# Substitutions in a minibinder against methyltransferase-like protein 23

The target was methyltransferase-like protein 23 from *Ciona intestinalis*, possibly a single domain of it.

Target sequence: MSSTSQCIESKKTFLFSDISNEDKSSESATLASQSVTTIEEIDAEYGSYTWPCAVVLAQYIWFHRKHIFNGKHVLELGAGTALPSILALMCTQPLSVTLTDKESYSRCFQVVQKSFKINKIGNVKDLTSDPPTTMQTTQQQFVNECPVYFMGLSWGQVSSKLVEMVSGCNEPTLPDVVIAADCFFEKSLFNDILSSVYFLLKSKSVEIEKNEKQGQNSKEGMFNKPVFLFTYQVRSRNWTI

Starting binder sequence: NIIYYFVIVFSFSDDDDDVDFDDFDDDFADIRELLKSVVDYFSSVDDDDDDKPKLTVYQYSVEDKSFLILLVV

Predicted complex (target, then binder):
């Protein structure tokens, strides 16, 4: 008996490994690798795909994995299948990871949660429900130590959740690093994307300045200031699709 | 076929290390236009003249299947 309307799911497994011979300066050294499995939903109208820019962003995170997010709160814009965030949870040391996608994409986090279970990611709080739910499994050992949040964020819109994040004690904490894969695919959306990024980065900068006066800033990690880290695929080559 | 990807790190900074848009190859007109739009947007909305958009750009190229040999489906 079909339980839902024609949802087609598939799995993809991505392997991230060191490929440089420069990393074998010791005979006892083992090349590091990490597999990540994602669930994709192949419904014609709601396709959730892992796009090549997400793989590129994940590869960048893998390359810098030892330092990129140490002591940092991370937020992904337009998470989709969330491959970059899943990899970050498995191989980096962030203080938190918040996955966001537009509020009208209600199945996004249902699919992401399936990927989380496969990769043994836990400590998840779903802020898209009212009231928020803590997602627990019977398994008590997760690969990630940090909390993970699911939050709706439609680009260019200021929700009550976004305002609460800025105003202080609410979860999730304002991000130090905003990541996005291939978010600049439609020129009419650029200002919406940039306004959301501006809001997040400047709100964090104000928080940091306040904390510096109190001597509370972390100097760990790859970045000294709030950053927006994104990937882009060239579209204006002579052979366009 | 070569498919080009860029990884961009953007922050606000008082540093002078801006990306030189003239160093981009003419074949990359869309990324150059995008990065100018990003810089222009943030410059127009940010009232703090001591904060300046800073971009660090990394270029990747993928020939057919070579970049993705590390990926397992």
């Amino acid at each position: 008996m079909s339980s839902t309307s024609q949802c087609i799911e598939s799995k993809k497994t991505f392997l991230f490994s060191d490929i440089s011979n420069e990393d074998k300066s010791s005979e006892s050294a083992t090349l590091a690798s990490q597999s990540v499995t994602t669930i994709e939903e192949i419904d014609a109208e709601y396709g959730s795909y892992t796009w090549p820019c997400a793989v590129v962003l994940a590869q960048y995170i893998w390359f810098h994995r030892k330092h990129i997010f140490n002591g940092k709160h991370v937020l992904e814009l337009g998470a989709g299948t969330a491959l970059p965030s899943i990899l970050a949870l498995m191989c980096t040391q962030p203080l938190s990871v918040t996955l966001t996608d537009k509020e009208s994409y209600s199945r996004c986090f249902q699919v992401v949660q399936k990927s989380f279970k496969i990769n043994k990611i836990g400590n998840v709080k779903d802020l898209t429900s009212d009231p928020p739910t803590t997602m627990q499994t019977t398994q008590q050992q997760f690969v990630n130590e940090c909390p993970v949040y699911f939050m709706g964020l439609s680009w260019g819109q200021v929700s009550s959740k976004l305002v609460e994040m800025v105003s202080g004690c609410n979860e999730p904490t304002l991000p130090d690093v905003v990541i996005a894969a291939d978010c600049f695919f439609e020129k009419s959306l650029f200002n919406d994307i940039l306004s959301s990024v501006y809001f997040l980065l400047k709100s964090k900068s104000v928080e940091i300045e306040k904390n510096e006066k109190q001597g509370q800033n972390s100097k760990e990690g790859m970045f000294n200031k709030p950053v927006f880290l994104f990937t882009y695929q060239v579209r204006s080559r002579n052979w366009t699709i | 076929n070569i498919i080009y990807y860029f990884v961009i790190v953007f922050s606000f900074s008082d540093d002078d290390d801006d990306v030189d848009f003239d160093d981009f190859d003419d074949d990359f007109a869309d990324i150059r236009e995008l990065l100018k739009s990003v810089v222009d947007y943030f410059s127009s909305v940010d009232d703090d003249d001591d904060d300046k958009p800073k971009l660090t750009v990394y270029q990747y190229s993928v020939e057919d299947k070579s970049f993705l040999i590390l990926l397992v489906v």

All structures and outcomes here were computed from models of the binding interface, not measured.

## Trial 1: aspartate 30 to glutamate, isoleucine 31 to tyrosine, leucine 70 to arginine

In the starting binder, helix residue Asp30 hydrogen-bonded to target Tyr232 and the backbone of Arg235 and Ser236. Ile31 touched target Tyr232, while Leu70 made only glancing contacts.

The variant was predicted to be a poorer binder than the template (the best design so far, here the start). Tyr31 added target Val234, but Glu30 and Arg70 held no steady contacts. Glutamate may have been too long for aspartate's hydrogen bonds.

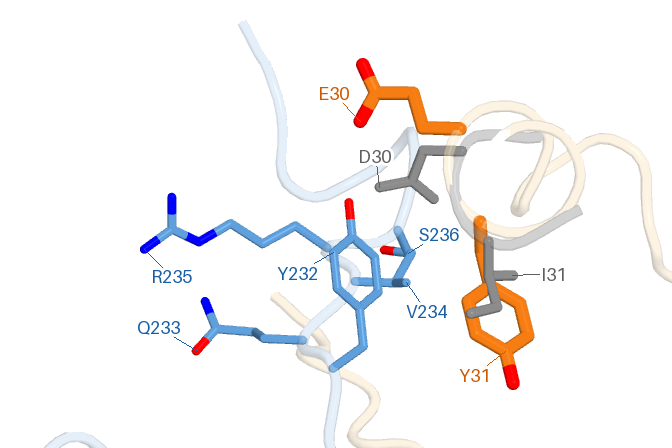
Aspartate 30 to glutamate and isoleucine 31 to tyrosine near target Tyr232 to Ser236, with old side chains gray, new ones orange and target residues blue. Each close-up shows one of several predicted models, with close polar atoms joined by dashes; a bond that most other predictions lack is treated as absent in the text.

## Trial 2: phenylalanine 12 to tyrosine, valine 38 to aspartate, aspartate 51 to asparagine

The binder's Phe12 rested on target Tyr198, helix residue Val38 met target Leu194, and Asp51 formed a salt bridge with target Lys202.

These substitutions pushed predicted binding sharply downward. The variant could not be placed reliably, perhaps because it put a charge against leucine while neutralizing a salt bridge.

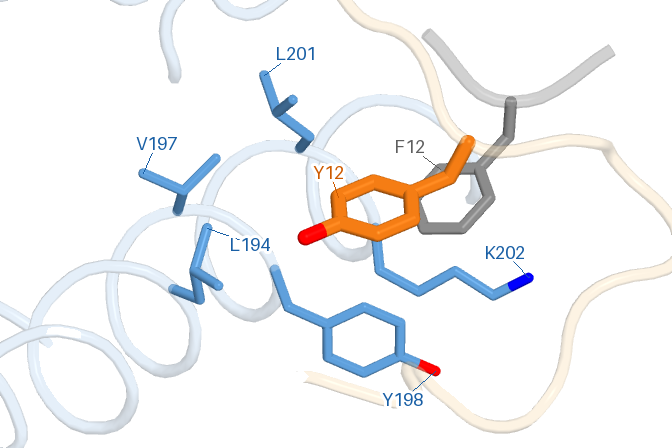
Phenylalanine 12 to tyrosine near target Tyr198, Leu201 and Lys202.

## Trial 3: isoleucine 3 to leucine, isoleucine 8 to phenylalanine

The binder's Ile3 touched target Gln233. Ile8, in the first strand, met target Phe230 through both packing and backbone hydrogen bonding.

With this pair, affinity was expected to fall steeply. No dependable binding mode emerged; a ring at position 8 may have crowded the paired strands.

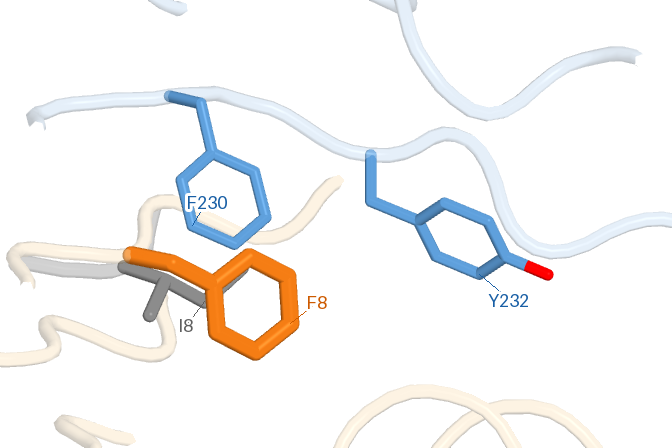
Isoleucine 8 to phenylalanine beside target Phe230 and Tyr232.

## Trial 4: tyrosine 5 to valine, valine 9 to leucine, aspartate 27 to tryptophan

The binder's Tyr5 lay against target Pro52, Cys53, Val56 and Gln233. Val9 touched target Phe223 and Val227, and Asp27 paired with target Arg237.

Built from the template, this variant was modelled as a much weaker binder. Its placement was uncertain, plausibly because both a broad aromatic contact and a charge pair were removed.

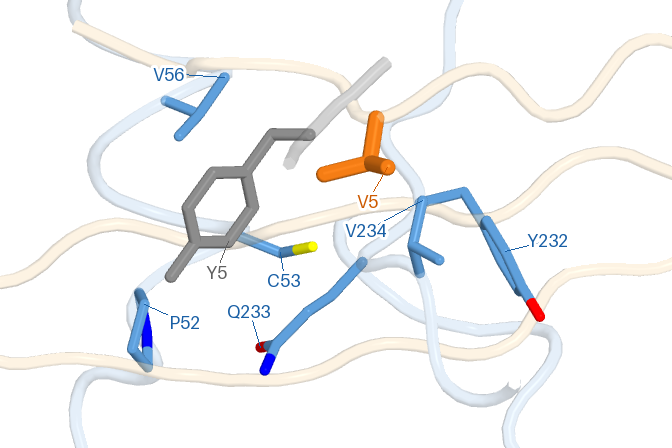
Tyrosine 5 to valine near target Pro52, Cys53, Val56 and Gln233, with the variant overlaid on the template's pose.

## Trial 5: phenylalanine 6 to serine, alanine 29 to proline, leucine 68 to methionine

The binder's Phe6 touched target Val234 and shared a backbone hydrogen bond with Tyr232. Ala29 and Leu68 only grazed the target.

The substitutions were predicted to impair binding. The binder shifted, bringing Met68 against target Val56, Leu57, Tyr60, Leu229 and Thr231, while Ser6 and Pro29 had no stable partners. The new packing apparently did not repay what was lost.

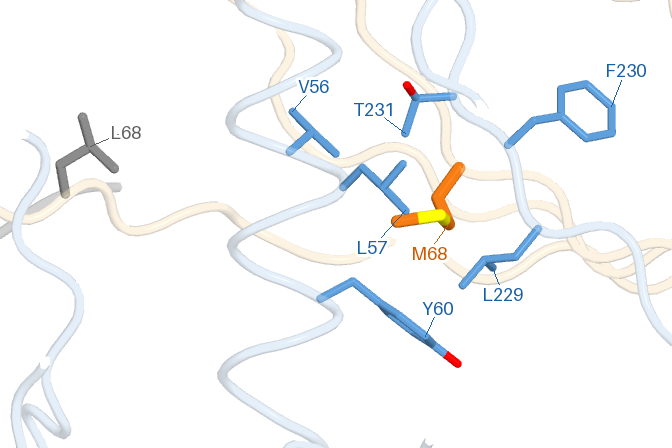
Leucine 68 to methionine near target Val56, Tyr60 and Leu229, with the old binder overlaid on the new pose.

## Trial 6: isoleucine 8 to valine, phenylalanine 28 to tyrosine, aspartate 30 to phenylalanine

The binder's Ile8 lay on target Phe230, loop residue Phe28 touched target Val234, and Asp30 hydrogen-bonded nearby.

Predicted association seemed to deteriorate badly, leaving no trustworthy arrangement. Phenylalanine may have been too bulky for the polar niche at position 30.

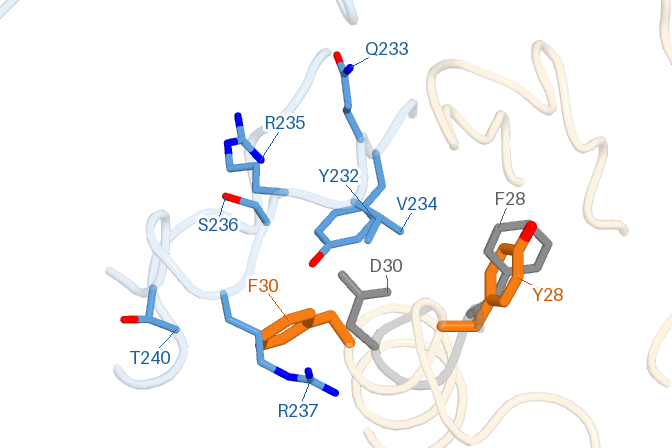
Aspartate 30 to phenylalanine and phenylalanine 28 to tyrosine near target Tyr232 to Arg237.

## Trial 7: phenylalanine 6 to asparagine, phenylalanine 12 to valine, aspartate 30 to methionine

The binder's Phe6 and Phe12 met target Val234 and Tyr198, respectively, and Asp30 bonded to target Tyr232, Arg235 and Ser236.

The variant was predicted to be on par with the template, which was retained. It sat differently, with Asn6 and Val12 disengaged and Met30 just brushing the target. These contacts did not explain the tie.

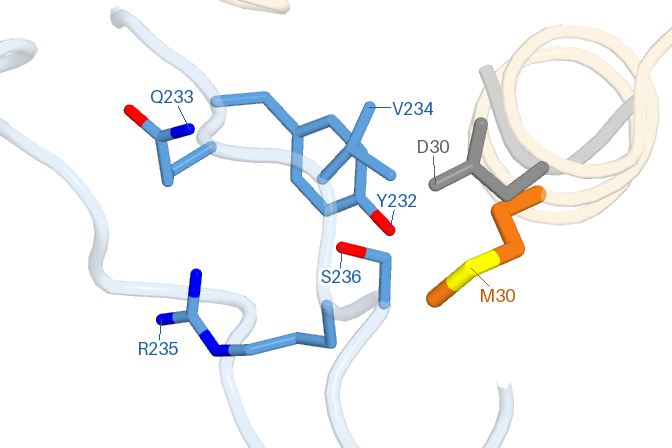
Aspartate 30 to methionine near target Tyr232 to Ser236.

## Trial 8: phenylalanine 28 to tyrosine, valine 38 to glutamine, aspartate 51 to asparagine

The binder's Phe28, Val38 and Asp51 contacted target Val234, Leu194 and Lys202, respectively.

The combination drove predicted binding far downward, with no credible placement. As in trial 2, a polar residue facing target Leu194 was a suspect, although both trials also neutralized Asp51.

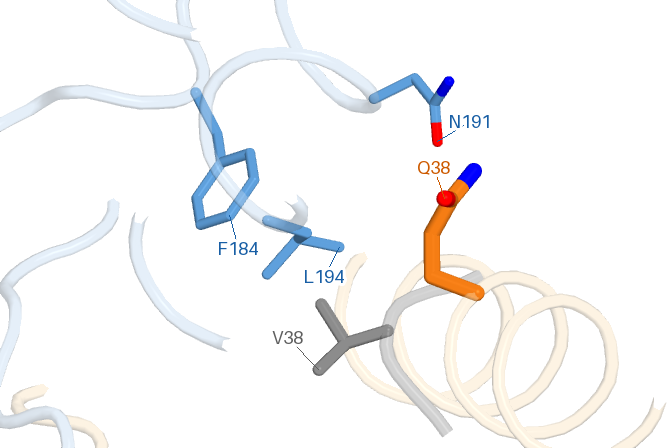
Valine 38 to glutamine near target Phe184, Asn191 and Leu194.

## Trial 9: tyrosine 5 to phenylalanine, isoleucine 8 to valine, aspartate 51 to glutamate

The binder's Tyr5 covered the target patch around Pro52, Ile8 met target Phe230, and Asp51 paired with target Lys202.

Affinity was expected to rise, and all three substitutions entered the template. Phe5 and Val8 preserved their predecessors' contacts, while Glu51 paired with target Lys225 instead. Dropping a hydroxyl may have suited the largely nonpolar patch, though no substitution was tested alone. Valine 8 was evidently not enough by itself to explain trial 6.

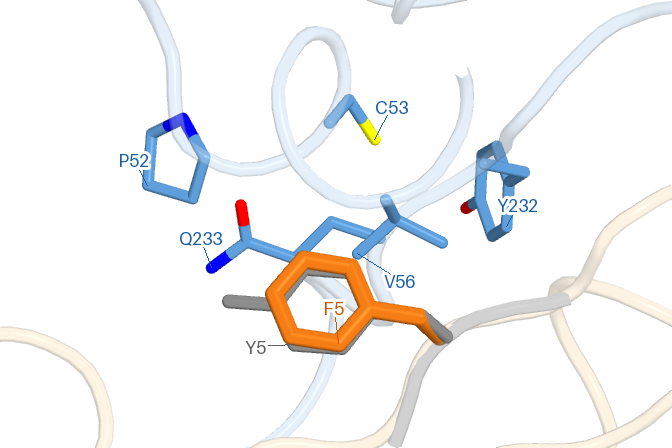
Tyrosine 5 to phenylalanine against target Pro52, Cys53, Val56 and Gln233.

## Trial 10: valine 38 to isoleucine, serine 44 to alanine, serine 61 to aspartate

The binder's Val38 touched only target Leu194; neither serine had a steady partner.

This variant was the stronger predicted binder and became the template. Ile38 also reached target Phe184 and Phe230, suggesting that its extra carbon filled a hydrophobic gap. Ala44 and Asp61 remained unengaged but could have contributed indirectly. Elsewhere, the binder's Tyr60 gained target Val56 and Gln59, and Glu51 gained target Lys202, while Phe28 and Asp30 lost contacts.

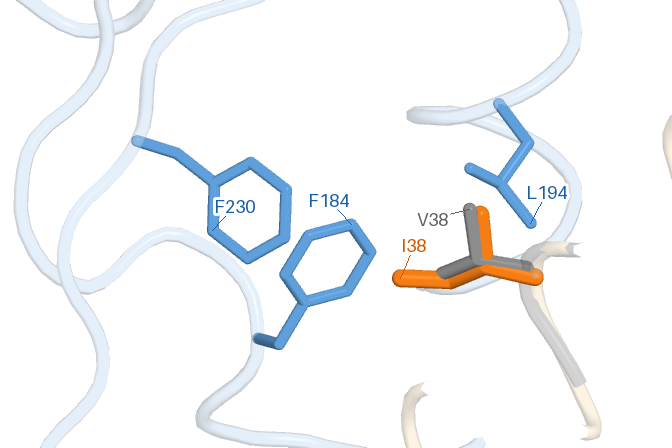
Valine 38 to isoleucine among target Phe184, Leu194 and Phe230.

## Trial 11: aspartate 30 to glutamine, leucine 34 to glutamate, phenylalanine 67 to leucine

The binder's Asp30 now touched target Val234. Leu34 nestled among target Phe184, Phe190 and Tyr232, and third-strand Phe67 lay on target Gln59, Tyr60 and Phe63.

These substitutions were expected to impair binding severely. No reliable complex appeared; burying glutamate among aromatic rings would be costly, and losing the ring at 67 may have compounded it.

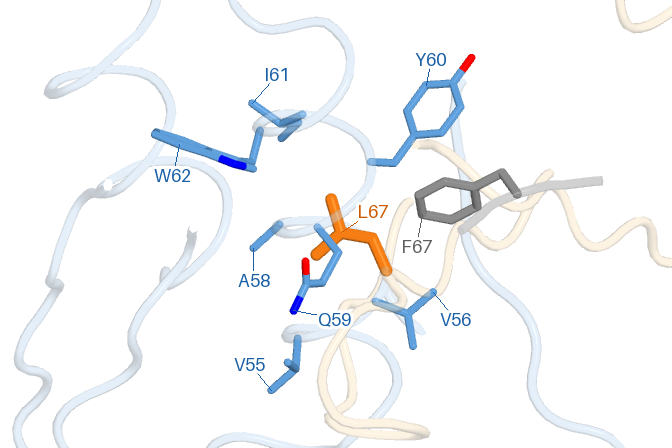
Phenylalanine 67 to leucine near target Val56, Gln59 and Tyr60, with the variant overlaid on the template's pose.

## Trial 12: isoleucine 2 to tyrosine, aspartate 14 to arginine, aspartate 46 to glycine

In the binder's loops, Ile2 grazed target Trp239, Asp14 was unengaged, and Asp46 bonded to target Tyr198 and Lys202.

Predicted association seemed to hold, and the template stayed. The new residues made faint contacts at most, suggesting that Asp46's polar bonds were dispensable here, perhaps offset by Phe12 reaching target Leu201.

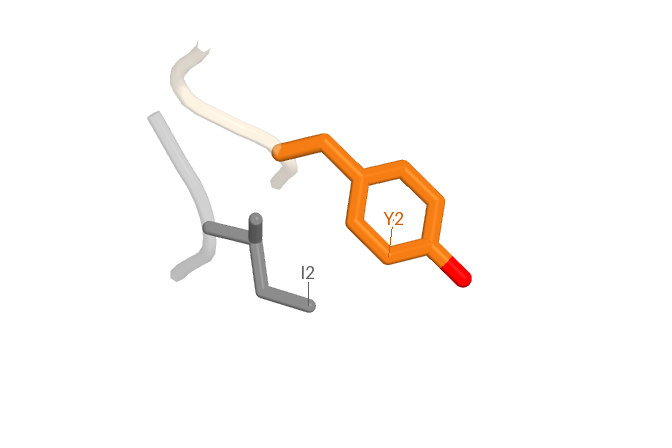
Isoleucine 2 to tyrosine, with no target residue near enough to draw.

## Trial 13: phenylalanine 12 to leucine, aspartate 30 to valine, valine 45 to methionine

The binder's Phe12 touched target Tyr198 and Lys202, Asp30 met target Val234, and Val45 met target Tyr198.

The variant was modelled as a far poorer binder than the template. Leu12 traded target Tyr198 for Leu201, Val30 moved to target Tyr232, and Met45 kept Tyr198. Contacts with target Asn191, Lys225 and Phe63 disappeared, hinting at widespread loosening.

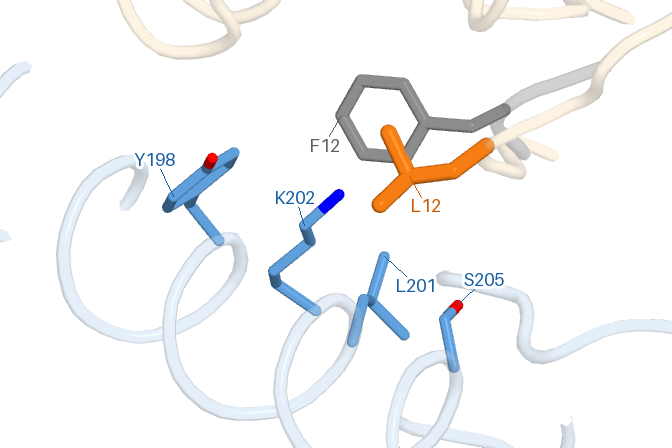
Phenylalanine 12 to leucine near target Tyr198, Leu201 and Lys202.

## Trial 14: phenylalanine 10 to arginine, valine 45 to histidine

The binder's Phe10 packed against target Leu201 and Phe228, also pairing with the latter's backbone. Val45 touched target Tyr198.

The pair pushed predicted binding downward. In an altered pose, His45 still met target Tyr198 but Arg10 had no lasting contact, suggesting that this hydrophobic site disfavored a charge.

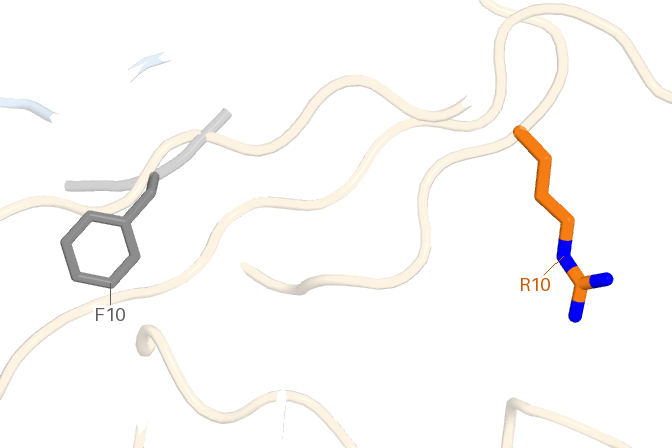
Phenylalanine 10 to arginine, with the old binder overlaid on the new pose and no target residue near enough to draw.

## Trial 15: phenylalanine 10 to asparagine, isoleucine 38 to serine, phenylalanine 67 to leucine

The binder's Phe10, Ile38 and Phe67 occupied separate patches, around target Phe228, Leu194 and Phe63.

Affinity was expected to plunge. The binder's position was unresolved, plausibly because three hydrophobic contacts shrank at once, two of them turning polar.

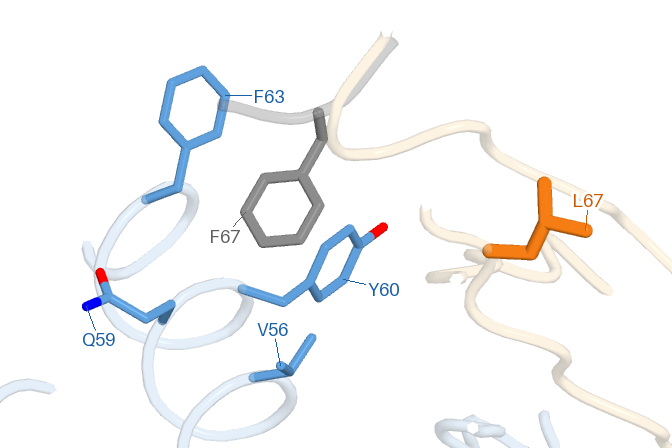
Phenylalanine 67 to leucine near target Gln59, Tyr60 and Phe63, with the variant overlaid on the template's pose.

## Trial 16: phenylalanine 12 to histidine, valine 45 to alanine, phenylalanine 67 to methionine

The binder's Phe12 and Val45 both met target Tyr198, while Phe67 spanned target Gln59, Tyr60 and Phe63.

This variant was a much weaker predicted binder. Ala45 kept target Tyr198, but His12 only skimmed target Lys225 and Pro226, and Met67 retained just Phe63. Neither replacement seemed to reproduce phenylalanine's broad packing.

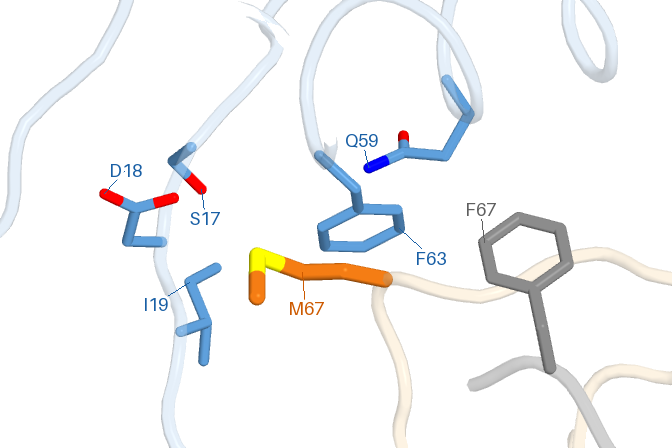
Phenylalanine 67 to methionine near target Gln59 and Phe63, with the old binder overlaid on the new pose.

## Trial 17: aspartate 64 to threonine, leucine 68 to aspartate

The binder's loop residue Asp64 grazed target Ile19, and third-strand Leu68 had no steady partner.

The pair was predicted to improve binding and was kept. Thr64 and Asp68 were no more engaged than their predecessors, although the binder's Lys65 gained target Gln59. Any benefit may have been indirect.

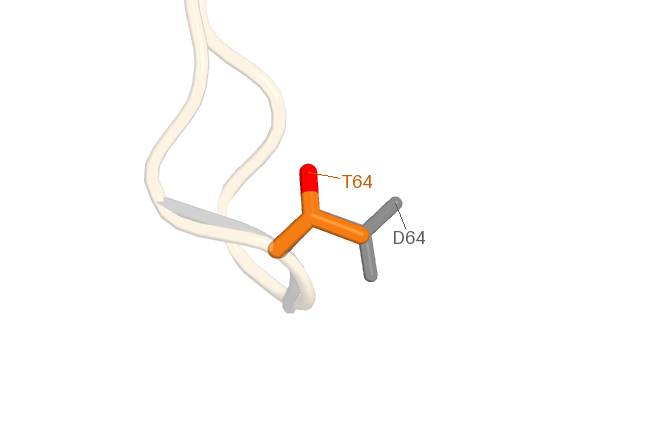
Aspartate 64 to threonine, with no target residue near enough to draw.

## The final design

The best design combined trials 9, 10 and 17. It had a confidently modelled interface and was predicted to bind far better than the start.

Final binder sequence: NIIYFFVVVFSFSDDDDDVDFDDFDDDFADIRELLKSIVDYFSAVDDDDDEKPKLTVYQYDVETKSFDILLVV

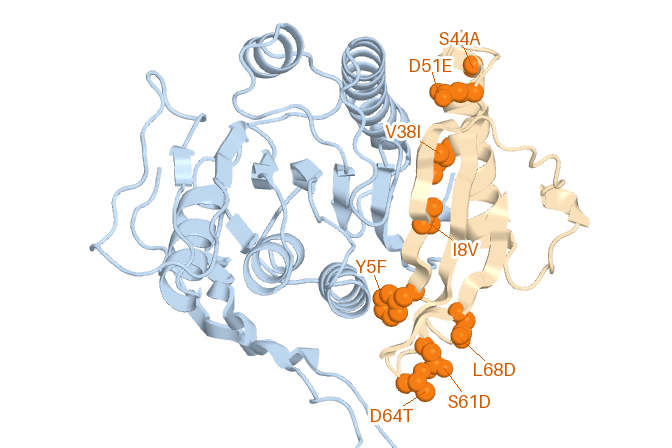
The final complex, with the target pale blue, the binder pale orange and side chains changed from the start as orange spheres.

## What this target wants

The predictions favored a binder strand whose positions 4, 6, 8 and 10 paired with the backbone of target Val234, Tyr232, Phe230 and Phe228. Along it, they favored phenylalanine at 5, a compact branched residue at 8, and phenylalanine at 10 and 12.

On the binder's helix, they favored hydrophobic Leu34 and Ile38 against the target's Phe184 region, with Tyr41 and Phe42 covering target Leu194. Phe67 supplied another aromatic contact at target Tyr60 and Phe63. Acidic residues at 30 and 51 were retained, with aspartate at 30 never bettered, whereas Asp46 appeared replaceable.

The predictions argued against polar or charged residues at 10, 34 and 38, a bulky ring at 8, and losing the ring at 5 or 67. Because substitutions always came in groups, each preference remains an inference.